The target was the nucleoside-triphosphatase ENT53_01595 from a Candidatus Bathyarchaeota archaeon.

Target sequence: MTSRIFLTGRPGIGKTTVVLETIKLLSRSGIRIGGMVSFEVRESGVRVGFRVKDISTGLEGWLAHVSFTSGPRIGRYRVSIEEFESVGVKAILDALNDDSIEVVVVDEIGPMELLSRRFRDTIYRLLDSNKNILGTIHYRCEDPLARRIRSMSGVEVLEVTFDNRNKLPSALYDRLSRSHHF

Starting minibinder sequence: MYDDDYFDDEEFEEVLEENNELLRAILELENGEEFMYKFFSSGKVEDYDSYQEALKEMLRLLKEQ

Here is the predicted structure of the unmutated complex.
């Protein structure tokens, strides 16, 4: 059976760190992983934007930046929907279309990513697939897609806390690697 | 350990909460979730300067029907 696990938690708790540590464990065991991760970018200690990275290829691109002059705005950040789609959405689609990819990572389903119609469509395709999923949902994301994920049968939503974050990577590895046993 | 989802932008979090208030108001209206789904599926959110402006317009349209 497939595993579909999404992490939530307060900003700064370490959701992406948990994801990256879980990826390391899965990779060491020979499990092939695809999809996207995101991370903030700082200049002189000040957050200036967010990037996404294709796990399979290492290609990176901008999700959002304070200095962009076009694209929809959330707060002081403008989202580059086209660049996000060319890297992040493509990473997920490539993983969906690659039979050798066993686990698809989506970090993060959040307010910026959900401005992309193609991202929304791709997440629905991923949820309808037989791929194992390790995702994250932004703490403050109240979008209908995120609410649907939280309510779906067969989906586990786990809160990352200070007390559990160091134990989660091995627990997630156990769950995601067991789904590949025949 | 890297601080890869570190947060220190209080103004940004305030904007997210303001957007969530609009989302909740939309979702409380009859057919709000369905209308919102169609709005995003059509790509109309990209026609606005900000996500918040799109949400305000969506709420206005729903209240007028």
């Amino acid at each position: 059976m497939t595993s579909r696990i999404f992490l939530t938690g307060r900003p700064g708790i370490g959701k992406t760190t948990v994801v990256l540590e879980t990826i390391k464990l899965l990779s060491r065991s020979g499990i092939r992983i695809g999809g996207m991760v995101s991370f903030e970018v700082r200049e002189s200690g000040v957050r200036v934007g967010f990037r996404v990275k294709d796990i399979s290829t290492g290609l990176e691109g901008w999700l959002a930046h304070v200095s962009f002059t076009s694209g929809p705005r959330i707060g002081r950040y403008r989202v580059s929907i086209e660049e996000f789609e060319s890297v992040g959405v493509k990473a997920i689609l490539d993983a969906l279309n690659d039979d050798s990819i066993e686990v698809v990572v989506v970090d993060e389903i959040g307010p910026m990513e959900l401005l992309s119609r193609r991202f929304r469509d791709t997440i629905y395709r991923l949820l309808d697939s037989n791929k194992n999923i390790l995702g994250t949902i932004h703490y403050r994301c109240e979008d209908p897609l995120a609410r649907r994920i939280r309510s779906m049968s067969g989906v586990e939503v786990l809160e990352v806390t200070f007390d559990n974050r160091n134990k989660l990577p091995s627990a997630l590895y156990d769950r995601l690697s067991r789904s590949h046993h025949f | 350990m890297y601080d890869d989802d570190y947060f220190d932008d209080e103004e940004f979090e305030e904007v997210l909460e303001e957007n969530n208030e609009l989302l909740r108001a939309i979702l409380e209206l009859e057919n709000g979730e369905e209308f919102m789904y169609k709005f995003f599926s059509s790509g109309k959110v990209e026609d606005y300067d900000s996500y918040q402006e799109a949400l305000k317009e969506m709420l206005r349209l729903l209240k007028e029907q």

All structures and binding outcomes described here were computed by a prediction model rather than measured.

## Step 1: D3P/M36H

Carrying D3P/M36H, the modelled complex appeared more stable than the starting one, and this variant became the best design so far. Binder position 3, in the N-terminal loop, had no steady target contact before or after. In helix 2, M36 had packed against target P144, whereas the more polar H36 only grazed R120, D143 and P144. These contacts did not explain the gain.

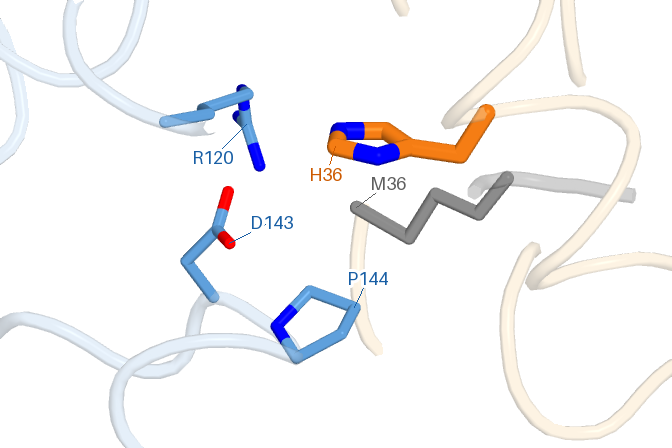
M36H beside target R120, D143 and P144, with the old side chain in gray, the new one in orange and target residues in blue. The close-ups each come from a single predicted structure, whose polar contacts are dashed; the text goes by what most predictions agree on, which may be fewer bonds.

## Step 2: R24Q/F40Y/E46S/S50A

R24Q/F40Y/E46S/S50A was predicted to weaken binding greatly and was discarded. The model could not place the variant confidently, so only the earlier contacts offered clues. Binder R24 had formed a salt bridge with target E142, which neutral glutamine cannot do. F40 had packed against target L115 and R120, E46 against I81, and S50 against R73. Any of these changes could have contributed.

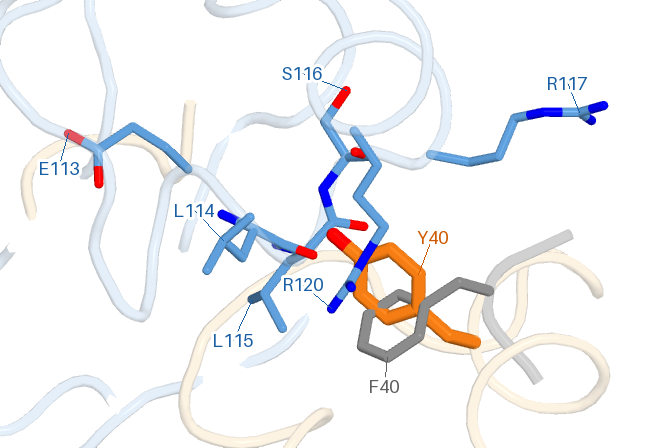
F40Y, laid onto the earlier pose, near target L115, R117 and R120.

## Step 3: F12Y/S41A

For F12Y/S41A, the model expected binding to hold roughly steady, and the pair was not kept. Binder Y12, in helix 1, lay against target I74, Y77 and M112 just as F12 had, suggesting room for the added hydroxyl on this largely hydrophobic patch. Binder position 41 only brushed target R117 as either serine or alanine.

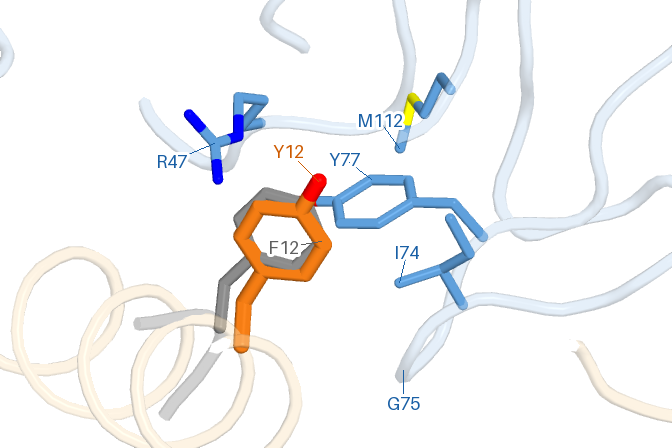
F12Y near target I74, Y77 and M112.

## Step 4: M1E/F40H

Swapping in M1E/F40H gave a stronger predicted binder, which became the best design so far. Binder position 1 made no lasting contact in either form. F40 had rested on target L115 and R120. H40 gave up L115 but stayed against R120 and hydrogen-bonded to it, as a neutral histidine can and phenylalanine cannot. Binder E33 also gained a salt bridge with target R147, and the S42 backbone a hydrogen bond to target R117. H40 was a plausible contributor, though it was not tested alone.

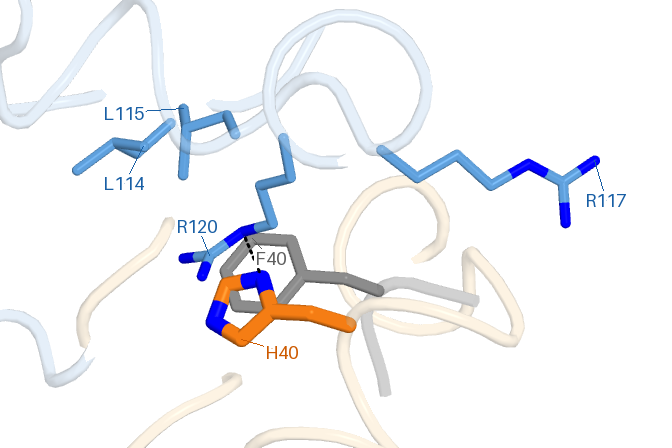
F40H near target L114, L115, R117 and R120.

## Step 5: E17Y/E33D

E17Y/E33D, within the binding region, strongly disfavored predicted binding and was dropped. No reliable pose emerged. Binder E17 had paired with target R140, despite lying near the like-charged E142, and tyrosine removed its charge. Binder E33 had packed on target P144 and paired with R147. Aspartate kept that charge but may have been too short to reach.

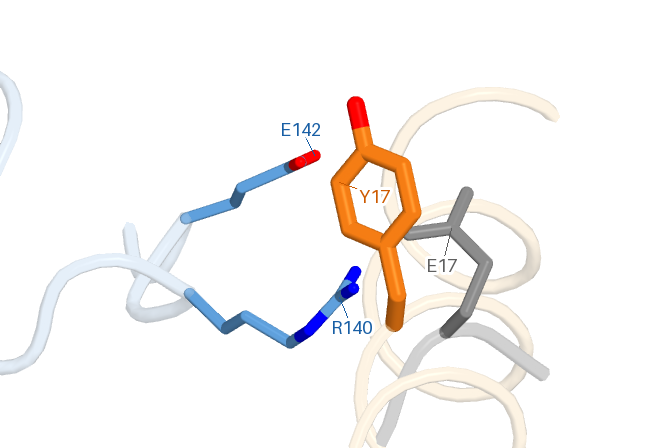
E17Y, laid onto the earlier pose, near target R140 and E142.

## Step 6: D8S/L16F/E46D/D49T

In simulations, the D8S/L16F/E46D/D49T variant bound far less favorably than the best design so far and was set aside. Its position on the target was uncertain. Binder L16 had fitted against target P111 and R140, where a rigid ring might crowd the interface, and E46 had lain against I81. D8S and D49T removed negative charges near target arginines, with D49 having formed salt bridges to R73 and R78. The effects could not be separated.

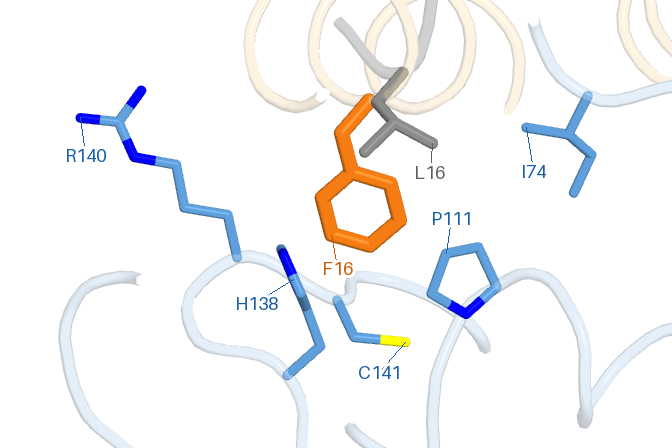
L16F near target I74, P111, H138 and R140.

## Step 7: F12W/E46F

Carrying F12W/E46F, the modelled complex appeared much less stable than the best design so far, and the pair was rejected. The model found no convincing arrangement. Tryptophan may have been too bulky for the space that binder F12 filled against target I74, Y77 and M112. Alternatively, phenylalanine may have fitted poorly where the flexible binder E46 met target I81.

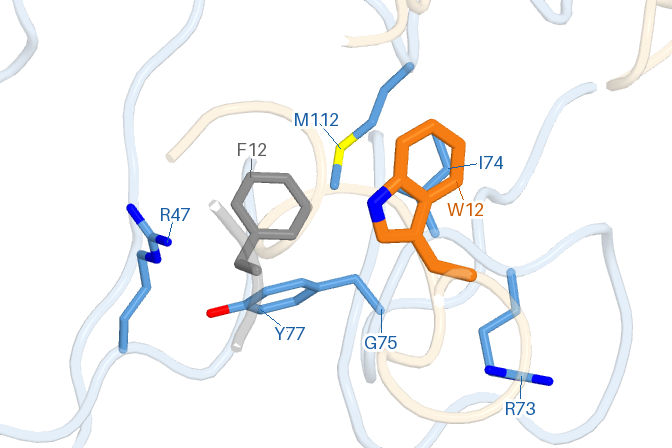
F12W, laid onto the earlier pose, near target I74, Y77 and M112.

## Step 8: S41Q/D49W

S41Q/D49W left predicted binding essentially unchanged and was not adopted. Binder Q41 kept the backbone hydrogen bond to target R117 and added a hydrogen bond to D121. In the binder loop, W49 traded the salt bridges with target R73 and R78 for packing on R78, while its backbone still bonded to both. Binder D9 lost its salt bridge to target R47, and S42 its bond to R117. Gains and losses may have cancelled.

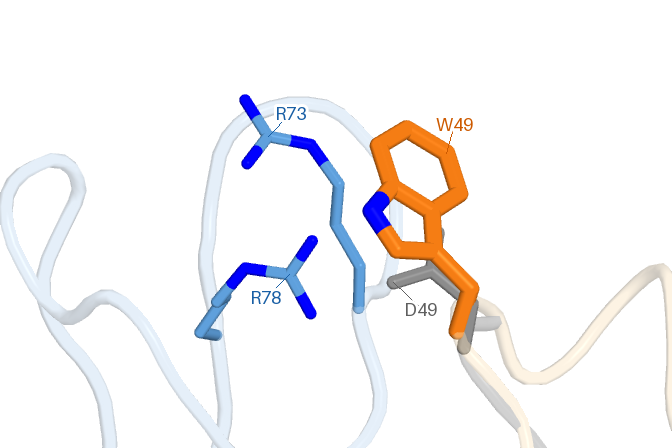
D49W beside target R73 and R78.

## Step 9: R24K/E33Y

For R24K/E33Y, the model expected binding to fall, so the best design so far stood. Binder K24 touched target E142 without forming arginine's salt bridge, so keeping the charge did not keep the interaction. Y33 still packed on target P144 but offered R147 a hydrogen bond in place of a salt bridge. Binder E13, L16 and E17 also lost their hold on target R140. New contacts from binder N20 and L27 apparently did not make up for the weakened charge pairing.

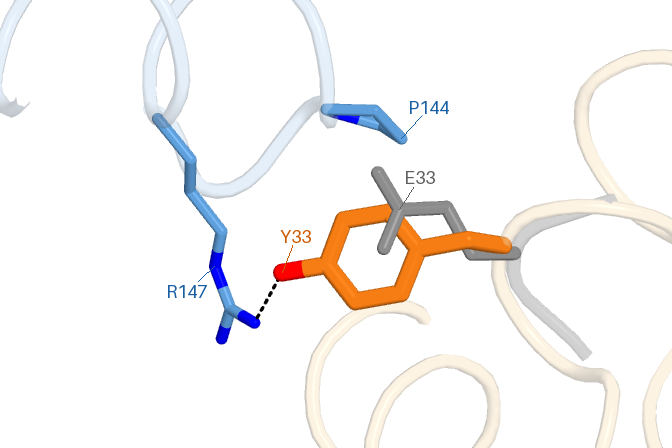
E33Y beside target P144 and R147.

## Step 10: D4Y/F12Y/Y37N/S41A

Swapping in D4Y/F12Y/Y37N/S41A produced a stronger predicted binder, and all four mutations were carried forward. Binder Y4 packed against target G12 where aspartate had made no steady contact, and N37 came just within reach of target P144. Y12 and A41 preserved their predecessors' contacts, while binder E46 gained a hydrogen bond to the target R117 backbone. F12Y/S41A had been neutral on an earlier background in step 3, which pointed toward D4Y or Y37N without isolating either.

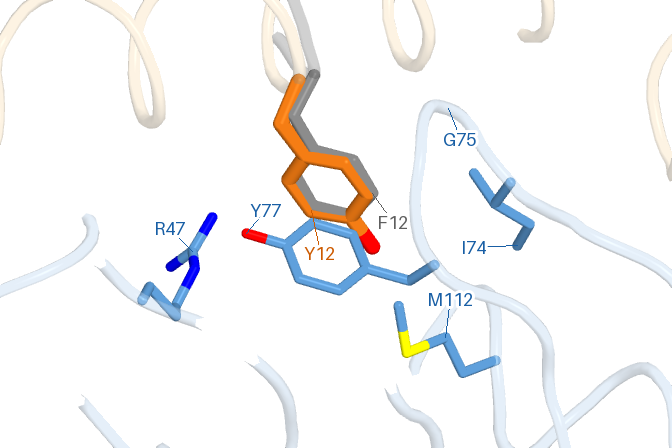
F12Y among target R47, I74, G75, Y77 and M112.

## Step 11: Y4Q/E11Q/L23F/S42N

Y4Q/E11Q/L23F/S42N heavily disfavored binding in the model and was discarded. Binder position 4 moved from target G12 to R42, and Q11 lost a faint contact with target R76. F23 spread from target E142 onto D143 and P144, while N42, like serine, only skimmed R117. Binder E46 also came away from target I81. The lost G12 and I81 packing may have mattered, and the broader contact at position 23 did not rescue the variant.

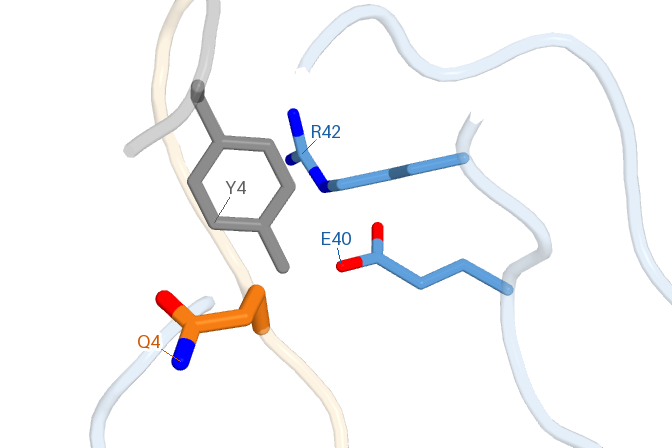
Y4Q near target E40 and R42, with the old binder laid onto the new pose.

## Step 12: D8E/Y12H

In simulations, the D8E/Y12H variant bound about as favorably as the best design so far, which was retained. Binder E8 kept the salt bridge with target R76 but lost the hydrogen bond to the R47 backbone. The smaller ring of H12 covered target I74 and Y77 but no longer M112, and binder E46 lost its bond to target R117. These particular contacts therefore seemed dispensable.

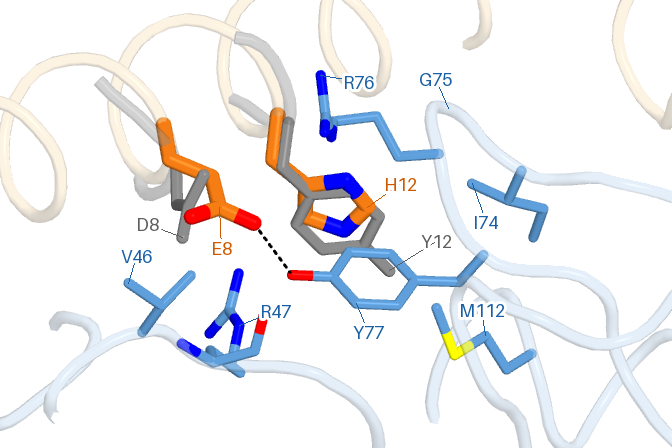
Y12H and D8E near target R47, I74, R76, Y77 and M112.

## Step 13: V15A/L23I

Carrying V15A/L23I, the modelled complex appeared about as stable as the best design so far, and the pair was not kept. Both helix 1 mutations loosened packing, A15 against target G75 and I23 against target E142. Binder R24 gained packing on E142. Either that compensated, or the original contacts contributed little.

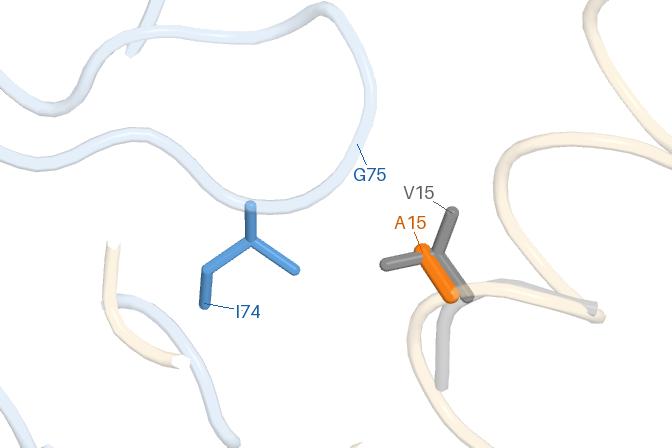
V15A near target I74 and G75.

## Step 14: N19T/E46I

N19T/E46I sharply weakened predicted binding and was rejected. Binder T19 lost only a marginal contact with target I74. I46 packed against target P72 and I81 and removed a like-charge clash with E85, but could not hydrogen-bond to the R117 backbone. That bond had seemed dispensable in step 12, so the contacts did not explain so large a drop. Still, every variant that replaced binder E46 had fared far worse, although always alongside other mutations.

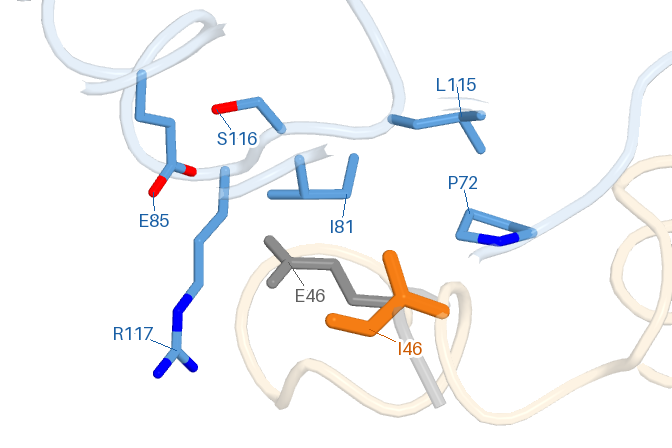
E46I near target P72, I81, E85 and R117.

## Step 15: Y4R/Y12R/L16Y/E33S

For Y4R/Y12R/L16Y/E33S, the model expected binding to fall, and the variant was dropped. The binder shifted on the target. Its R4 left target G12 for new contacts, including salt bridges with E108 and E113, and Y16 extended onto I74 and H138. However, binder R12 left the hydrophobic patch and sat near the like-charged target R47, while S33 lost the R147 salt bridge and most contact with P144. The new interactions apparently could not replace the old ones.

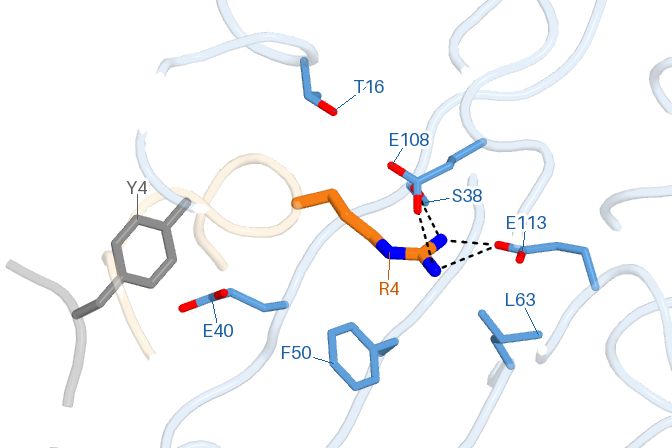
Y4R near target T16, S38, E108 and E113, with the old binder laid onto the new pose.

## Step 16: E11Y/D49S

Swapping in E11Y/D49S gave an about equally good predicted binder, and the pair was not adopted. Binder Y11 packed on target G75 and R76, where glutamate had only grazed R76, and D9 gained a salt bridge with target R42. S49 lost the salt bridges with target R73 and R78 but kept its backbone hydrogen bonds to both. As in step 8, the backbone at this position seemed to matter more than the charge.

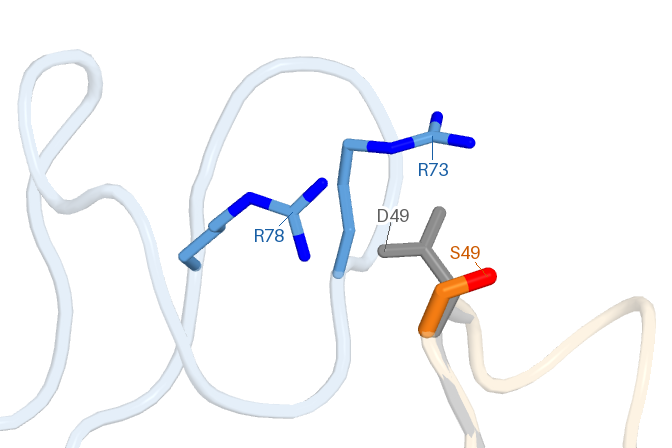
D49S near target R73 and R78.

## What the predictions favored

The best design overall came from step 10 and carried M1E/D3P/D4Y/F12Y/M36H/Y37N/F40H/S41A. It was predicted to bind far better than the starting design, with a confidently modelled interface.

Final sequence: EYPYDYFDDEEYEEVLEENNELLRAILELENGEEFHNKFHASGKVEDYDSYQEALKEMLRLLKEQ

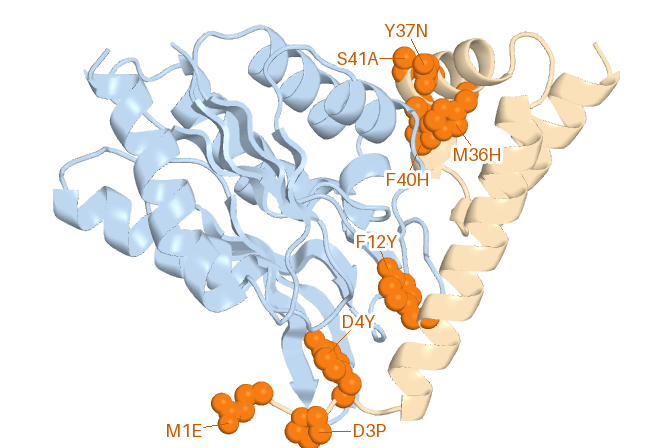
The whole final complex, with the target in pale blue, the binder in pale orange and side chains that differ from the start as orange spheres.

Against this arginine-rich surface, the predictions favored well-placed acidic residues: binder D8 at target R76, D9 at R47, E13 and E17 at R140, and E33 at R147. Binder R24 supplied the opposite charge for target E142. For packing, they favored a phenylalanine or tyrosine at binder position 12 against target I74 and Y77, with histidine also tolerated. Binder L16 on target P111, Y51 on I74 and L115, and Y4 on G12 extended that packing. Binder H40 offered target R120 both a ring and a hydrogen bond, while positions 41 and 49 held the target through their backbones and accepted varied side chains.

The predictions argued against tryptophan or arginine at binder position 12, aromatic rings at 16, and replacing R24, E33 or E46. Because mutations were always tested in groups, these remained inferences, but extra contacts did not pay off in variants that also disturbed those positions.